Tuning an antibody Fv against a helix-turn-helix protein

Our target is a helix-turn-helix domain-containing protein from Bacteroidota.

The target sequence: MNDHLVEKFEKVLEFYFNDDEELQKGLPTVQNLADQLHISASYLSDMLRSLTGLNTQQHIHNRFIETAKGILSTTDLSVSEIAYHMGFDYPQSFTRLFKSKTNQTPLEFRHSFN

The starting Fv, with its heavy (HC) and light (LC) chains each numbered sequentially: VH: QVQLQQSGAELVRPGTSVKISCKASGYTPLIYLWGWVKQRPGHGLEWIGDILPDVDDSNYNEKFKGKATLTADTSSSTAYMQLSSLTSEDSAVYFCATFQYKTQYWGQGTTLTVSS VL: DIQMTQSSSSFSVSLGDRTTITCKASEDINNLLAWFQQKPGNAPRLLISGFTRQATGVPSRFSGSGSGKDYTLSITSLQTEDVATYYCQQSDDDLPTFGGGTKLEIK

Predicted structure:
């Protein structure tokens, strides 16, 4: 059973989102994660879909949202500052992705938390 | 490097439809916001709408609902905008753009002329 | 819709001078303000986002400032390649809106 590979994938993904220098380079690509794990991108996505029900891109987006929510709830950084911290040069790209995945703007989420 | 190439200029009659394409070379479609902008002489810039093809989500300026339809084909790295029921008010230059993490790319613009 | 107003439609500036372009929003836009440059026959180019952050590859002579509803683009040491129309844009809500543009010319 390759539960070990899923755990290793989750640790690699978590590293990209918890290291400030890496996060400012933008979201990891499927190829970046596959290379780190020494497997093909298609095999990684097929394995993740089989074991978790989500492909690699969906895992990346879920981690993005969790990271963004963490910053929104624990800091007073503006939406643009959060977007830049997460590697976006144009904050609307961040805001649109966040709203697409959560059905709330970043500010709506922050206000609902407080 | 990414380049956006838009389809060529169009001269069309009122009441018809047109579909403008925007093809990216070197594009990776993990996270892209594809925006579409209208520019009429003397009227500046107007945001028509945008699409996030990776999550299949689009958003429209209310003025352009029913007028514009945005789609994207991730396998060909091409975004499309269809404009329907054309009138002279639709004569403009139309731009597509992508805003990635650290970069922006714009198409060269497509001039649409709707003859009255 | 949030309206963006650029009160000057055009003005002339001498090479090497400092100039400012202003933009006023109809409501507080939480500093989600961008500046675009457009030269004749070309697409717009993002210069400033988040009201102060220069986009990649933008010369340091471009800077932004402001708060609330009032924002300013500053160009120090004006150069010939800076002749363009400048647009502000808000992106505080789902519908980005642009100012009417300010055309910058050389005296």
């Amino acid at each position: 059973m390759n539960d070990h590979l899923v755990e290793k994938f989750e640790k690699v993904l978590e590293f990209y989102f918890n290291d400030d220098e890496e996060l400012q380079k933008g979201l990891p690509t499927v190829q970046n994660l596959a290379d780190q794990l020494h497997i093909s991108a298609s095999y990684l996505s097929d394995m993740l879909r089989s074991l978790t029900g989500l492909n690699t891109q969906q895992h990346i987006h879920n981690r993005f949202i969790e990271t963004a929510k963490g910053i929104l709830s624990t800091t007073d950084l503006s939406v643009s500052e959060i977007a830049y911290h997460m590697g976006f040069d144009y904050p609307q790209s961040f805001t649109r992705l966040f709203k697409s995945k959560t059905n709330q703007t970043p500010l709506e989420f922050r206000h609902s938390f407080n | 490097q990414v380049q956006l190439q838009q389809s060529g200029a169009e001269l069309v009659r009122p009441g018809t439809s047109v579909k403008i394409s925007c093809k990216a070379s070197g594009y990776t479609p993990l996270i892209y916001l594809w925006g579409w902008v209208k520019q009429r002489p003397g009227h500046g810039l107007e945001w028509i709408g945008d699409i996030l093809p990776d999550v299949d989500d689009s958003n429209y300026n209310e003025k352009f609902k029913g007028k514009a339809t945005l789609t994207a084909d991730t396998s060909s790295s091409t975004a499309y905008m269809q404009l329907s029921s054309l009138t002279s008010e639709d004569s403009a230059v139309y731009f597509c753009a992508t805003f990635q993490y650290k970069t922006q790319y714009w198409g060269q613009g497509t001039t649409l002329t709707v003859s009255s | 819709d949030i309206q963006m107003t650029q009160s000057s439609s055009s003005f002339s500036v001498s090479l090497g001078d400092r100039t400012t372009i202003t933009c006023k929003a109809s409501e507080d836009i939480n500093n989600l303000l961008a500046w675009f440059q457009q030269k004749p026959g070309n697409a717009p180019r993002l210069l400033i986002s988040g009201f102060t952050r220069q986009a990649t590859g933008v010369p340091s002579r471009f800077s932004g400032s402001g708060s609330g509803k009032d924002y300013t683009l500053s160009i120090t040491s004006l150069q010939t390649e800076d002749v363009a129309t400048y647009y502000c844009q808000q992106s505080d809500d789902d519908l980005p809106t642009f100012g009417g543009g300010t055309k910058l010319e050389i005296k």

Every structure and binding effect we discuss comes from prediction, and none has been measured.

We begin with HC Y101P and HC T103S, and predicted binding improves. The tyrosine in CDR-H3 lies across the target's G26, L27, G87 and F88, while proline touches just the glycines. HC 103 only grazes D89 either way. Elsewhere, HC Y27 reaches the target's T29 and Q57, although LC S49 loses its hydrogen bonds to Y84. Proline may stiffen the loop in a useful shape, but we cannot separate the two changes. Both go into the parent, the design we build on.

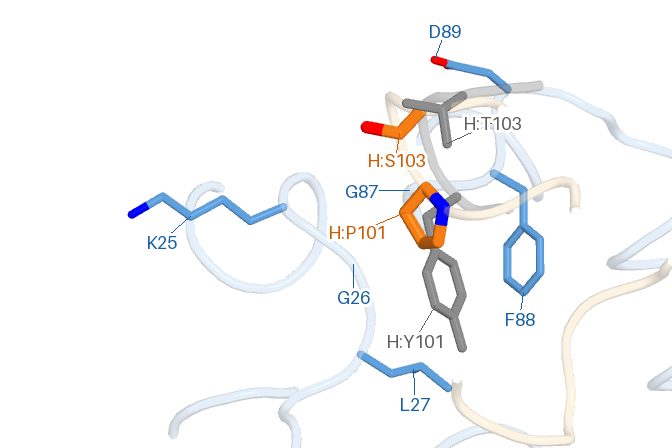
HC Y101P and HC T103S near the target's G26, G87 and D89, with old side chains gray, new ones orange and target residues blue. Here and below, any dashes link polar atoms that lie close in one sampled model; some don't hold up in repeat predictions, and the text doesn't count them.

Next come HC P29F and LC L95F, and relative to the parent this variant probably binds about the same. In CDR-H1, proline brushes the target's Q57, and phenylalanine rests against both Q57 and L27. LC 95 makes no lasting contact with either side chain. Extra contact does not always buy predicted affinity, and we keep the parent.

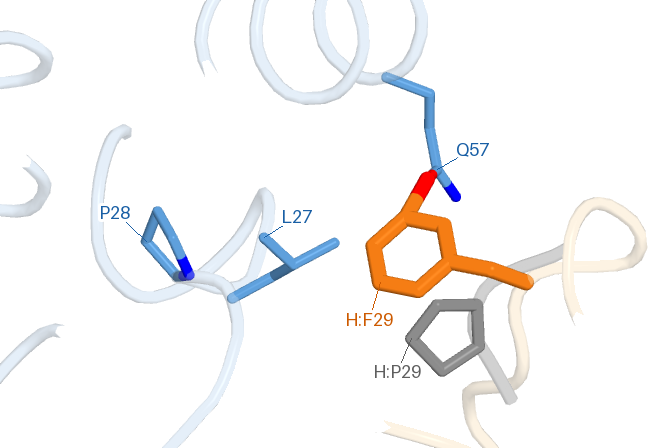
HC P29F beside the target's L27, P28 and Q57.

Following HC Y27F and HC F99L, the Fv is predicted to bind far more weakly. In the parent, HC Y27 touches T29 and hydrogen-bonds to Q57, and HC F99 sits against the target's Y90. The changes remove a hydroxyl from one and an aromatic ring from the other. Either loss could matter, but the variant cannot be placed reliably on the target, so we have no new contacts to read. We drop both.

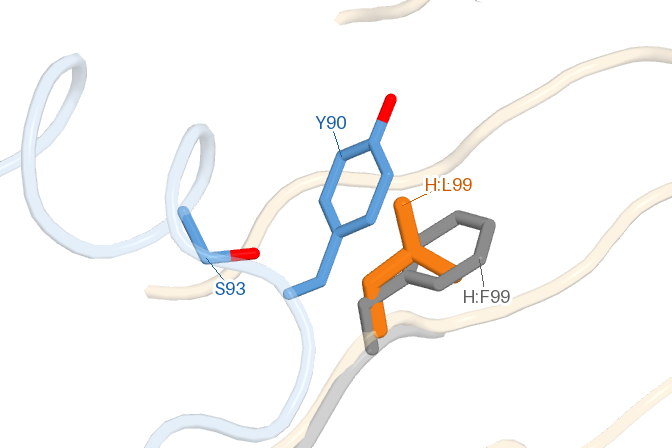
HC F99L with the target's Y90 and S93.

For HC L52A with HC D54A, both in CDR-H2, the computed verdict is much worse binding. The leucine leans on the target's R96, while the aspartate hydrogen-bonds to H61 and forms a salt bridge with K101. Alanine offers little surface and no charge, which may be why no dependable binding arrangement emerges. The parent stands.

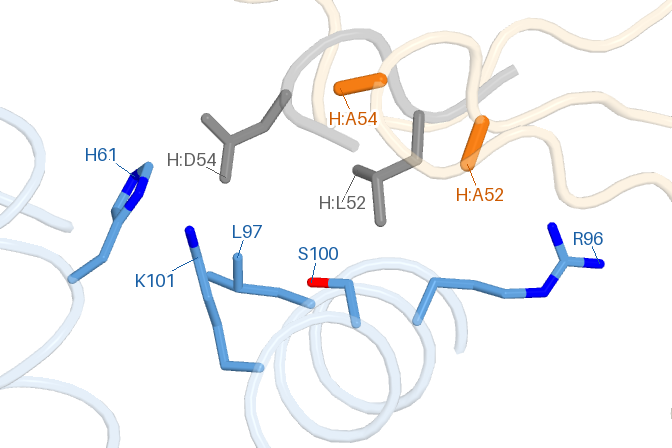
HC L52A and HC D54A among the target's H61, R96, L97, S100 and K101.

Now take HC I31F with HC K102Q, whose modelled binding is stronger than the parent's. Isoleucine in CDR-H1 touches the target's L27, H61 and L97, whereas phenylalanine touches L27 and Q57. In CDR-H3, lysine and glutamine both make a backbone hydrogen bond to D89, so that link does not need the positive charge. HC D57 gains a hydrogen bond to S100, while HC D54 loses its bridge to K101. The ring may suit the greasy surface around L27, though the credit belongs to the pair. We carry both forward.

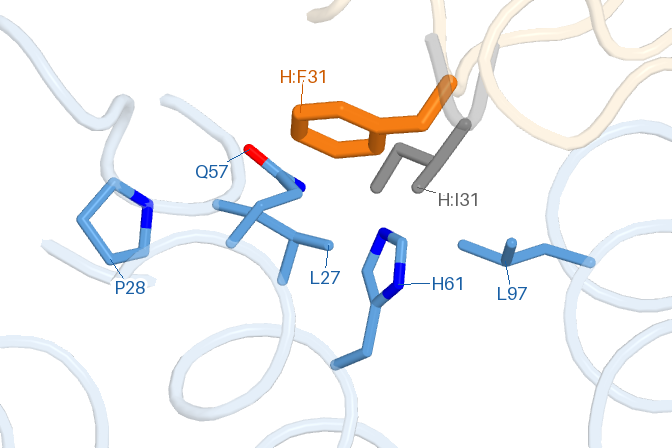
HC I31F near the target's L27, Q57, H61 and L97.

After HC F31I and HC L52D, predicted binding is sharply reduced. The restored isoleucine holds no stable contact where phenylalanine meets L27 and Q57. At HC 52, the contact with R96 gives way to a hydrogen bond with S100 and a salt bridge with K101, and the Fv shifts on the target. These new polar links apparently cannot make up for what is lost, and we keep neither change.

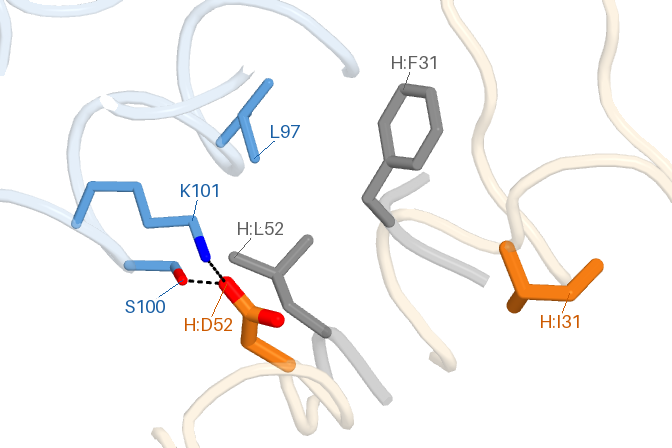
HC F31I and HC L52D with the target's L97, S100 and K101, the parent overlaid on the new pose.

Relative to the parent, HC L52N with LC S91T is expected to bind far worse. Asparagine is close to leucine in size, but sets a polar amide where hydrocarbon meets the target's R96. In CDR-L3, threonine adds a methyl group where serine fits against Q92. Lost nonpolar contact and crowding are both plausible, yet the model settles on no trustworthy complex to tell us more. We stay with the parent.

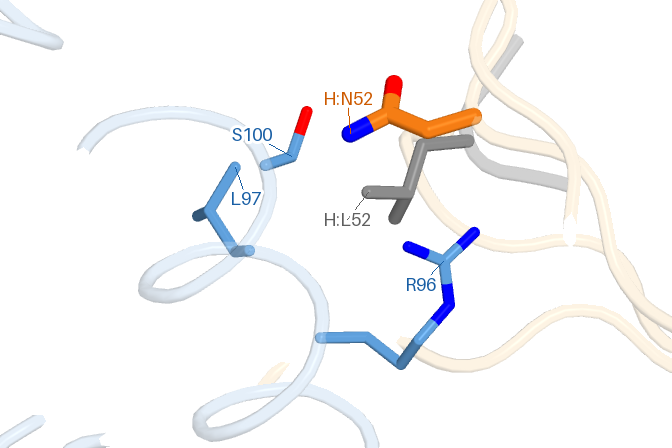
HC L52N near the target's R96, L97 and S100, the variant overlaid on the parent's pose.

Following HC F31I and HC P101F, the modelled Fv binds much more weakly. Again isoleucine gives up the contacts with L27 and Q57. At HC 101, where proline touches G26, phenylalanine spreads over G26, L27, G87 and F88 and adds a backbone hydrogen bond with D89. Meanwhile HC Y32 loses its hold on L27 and F88. The large ring recalls the original tyrosine and may compete with CDR-H1 for this patch, although the change at HC 31 could also be responsible. Both are discarded.

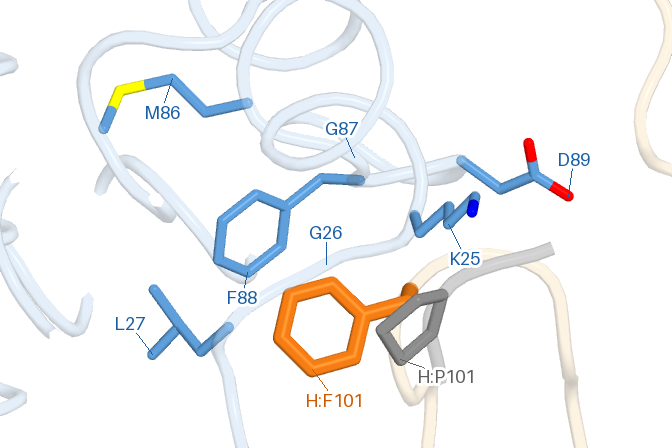
HC P101F over the target's G26, L27, G87, F88 and D89.

For LC D92K alone, the predicted verdict is greatly worsened binding. Neither side chain at this CDR-L3 position stays in touch with the target, so direct contacts do not explain the result. Farther away, HC Y27 loses T29 and HC L33 loses its backbone hydrogen bond to S93. Perhaps the charge reversal disturbs the loop, or is unwelcome on a surface facing R96 and K99. The aspartate stays.

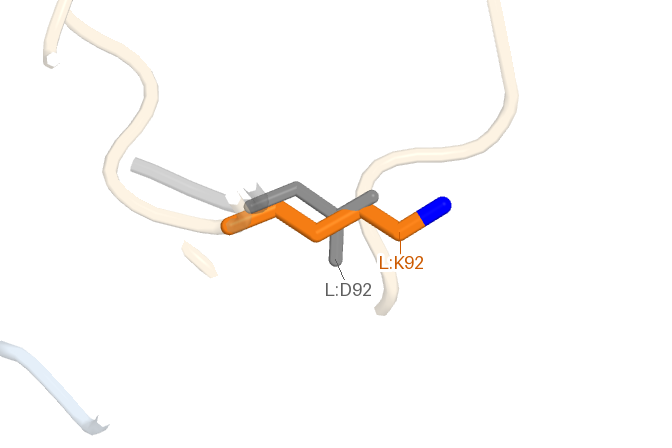
LC D92K, with the parent overlaid on the new pose and no target residue near enough to draw.

We turn to HC D50T with HC L52Y, whose computed binding is far weaker than the parent's. HC D50 lies against the target's R96 and forms a salt bridge with it, while the neutral threonine makes no lasting contact. Tyrosine still touches R96, as leucine does, but the Fv moves and CDR-H1 loses contacts with T29, Q57 and L27. The missing charge and the added bulk are both reasonable suspects, and we take neither forward.

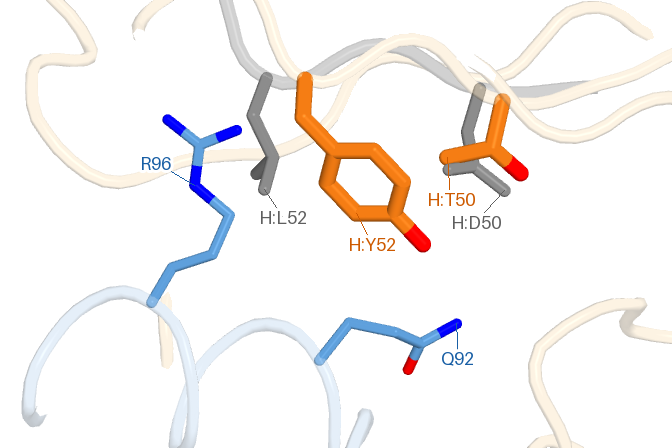
HC D50T and HC L52Y near the target's Q92 and R96, the parent overlaid on the new pose.

After HC L52A and LC T56D, predicted binding is reduced. Alanine still reaches the target's R96, but the Fv repositions and HC F31 leaves L27 and Q57. In CDR-L2, threonine hydrogen-bonds to D89, and aspartate loses that contact, as we might expect when one acid faces another. This drop is milder than with HC L52A and HC D54A, which hints that losing HC D54 contributes there, though the parents differ. We keep our current parent.

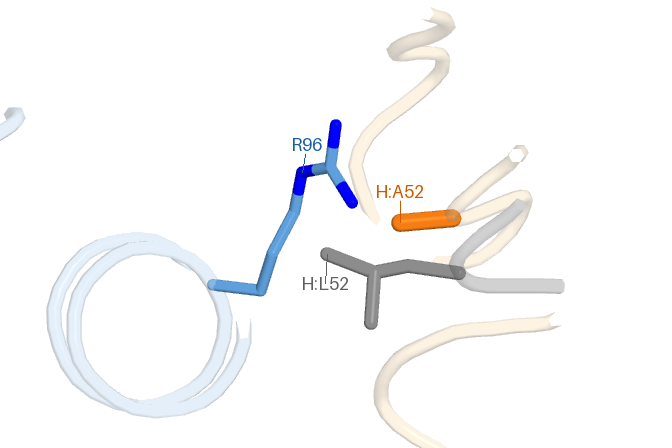
HC L52A beside the target's R96, the parent overlaid on the new pose.

Relative to the parent, HC F99I on its own is predicted to bind far worse. Isoleucine still touches the target's Y90, but HC L33 lets go of S93 and HC D57 loses its hydrogen bond to S100. Being hydrophobic is evidently not enough here. The flat phenyl ring probably seats Y90 and the neighboring loops in a way that a branched side chain cannot, so phenylalanine stays.

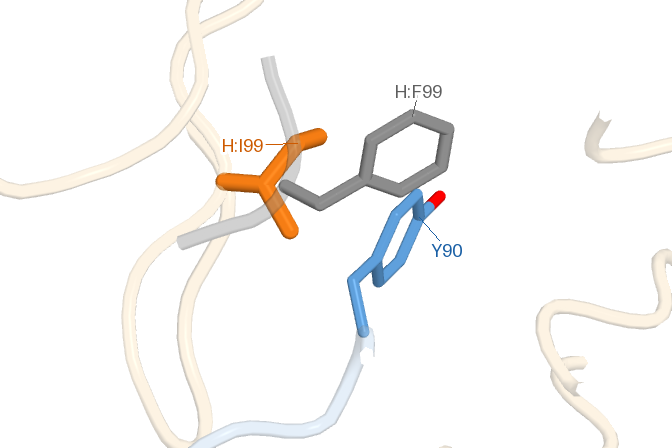
HC F99I against the target's Y90.

Following HC D57H and HC F99W, we expect much weaker binding. The CDR-H2 aspartate makes a salt bridge and a backbone hydrogen bond with the target's R96, and hydrogen-bonds to S100. Histidine merely touches S100. Tryptophan leaves Y90 and instead contacts and hydrogen-bonds to Q92, suggesting that a larger ring does not fit where phenylalanine does. Either change could account for the loss, and both are set aside.

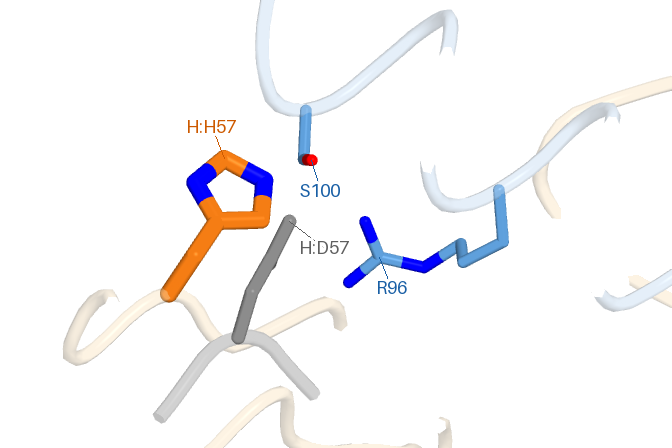
HC D57H near the target's R96 and S100.

For LC R53H, the computed verdict is improved binding. Arginine in CDR-L2 rests on the target's Y84. Histidine keeps that contact and adds a hydrogen bond to D89, so its compact, polar ring seems able to serve both neighbors. Across the interface, HC F31 trades Q57 for the hydrophobic F64 and L97, which may also help. This single change earns the credit and joins the parent.

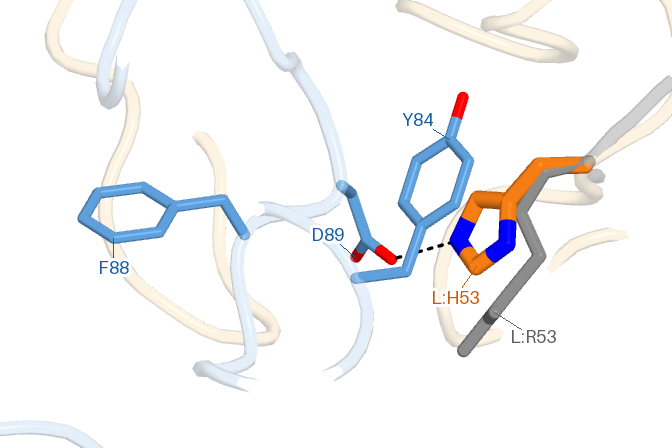
LC R53H with the target's Y84, F88 and D89.

Consider HC Q100D with LC P96F, whose predicted binding is far weaker than the parent's. HC 100 has no persistent target contact before or after. In CDR-L3, phenylalanine touches the target's Q92 just as proline does, but HC F31 slips off F64 and L97, and HC Y32 off F88. The contacts at the changed positions explain little, though a new charge or a bulky ring could reshape the loops. We keep the parent.

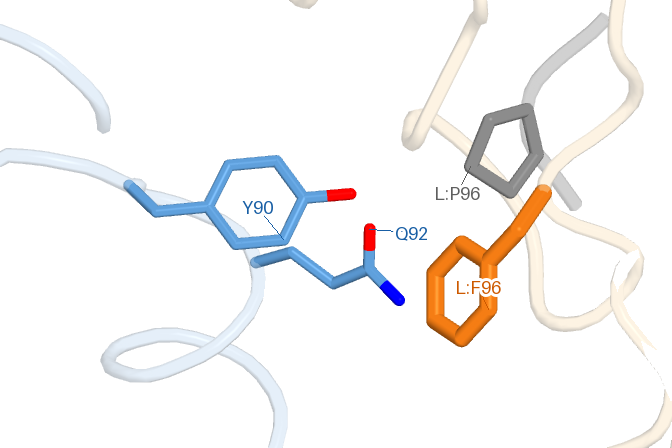
LC P96F near the target's Y90 and Q92.

After LC G50L and LC S91Y, modelled binding is greatly reduced. In the parent, the glycine's backbone hydrogen-bonds to the target's Y84, and the serine sits against Q92. Both small residues become large ones, so crowding is a natural guess, but the prediction gives no reliable placement to check it against. Neither change is kept.

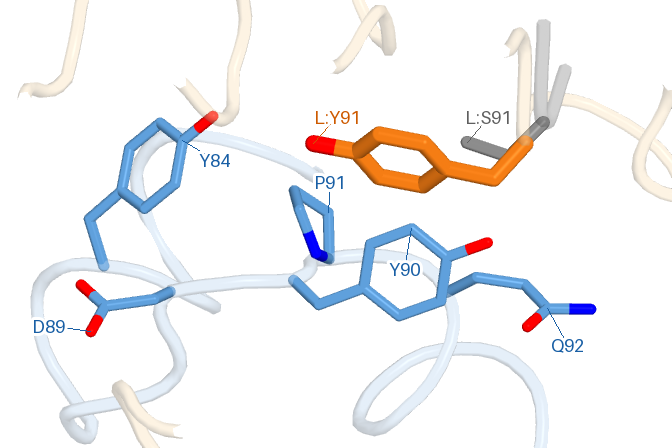
LC S91Y among the target's Y84, D89, Y90, P91 and Q92, the variant overlaid on the parent's pose.

Our best design therefore carries HC I31F, HC Y101P, HC K102Q, HC T103S and LC R53H. It is predicted to bind far better than the starting Fv, with a confidently modelled interface.

Its sequence: VH: QVQLQQSGAELVRPGTSVKISCKASGYTPLFYLWGWVKQRPGHGLEWIGDILPDVDDSNYNEKFKGKATLTADTSSSTAYMQLSSLTSEDSAVYFCATFQPQSQYWGQGTTLTVSS VL: DIQMTQSSSSFSVSLGDRTTITCKASEDINNLLAWFQQKPGNAPRLLISGFTHQATGVPSRFSGSGSGKDYTLSITSLQTEDVATYYCQQSDDDLPTFGGGTKLEIK

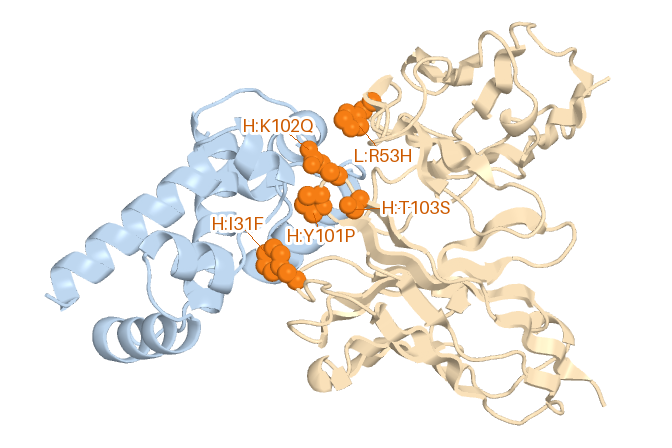
The whole final complex, with the target pale blue, the Fv pale orange and side chains that differ from the start as orange spheres.

So what does this target want? Around its R96, the predictions favor acids at HC 50 and HC 57, with leucine at HC 52 against the arginine's flank. HC D54 and LC D94 answer the nearby K101 and K99. They favor phenylalanine at HC 31 for the patch formed by L27, F64 and L97, and a compact proline at HC 101 over G26 and G87. Much of this evidence comes from paired changes.

Single changes speak more directly. The predictions favor phenylalanine over isoleucine at HC 99 against Y90, histidine over arginine at LC 53 beside Y84 and D89, and aspartate over lysine at LC 92, even without a direct contact. More tentatively, they favor keeping LC G50 and LC S91 small, and argue against an acid at LC 56 facing D89, against removing the acids around R96, and against adding bulk simply to touch more of the target.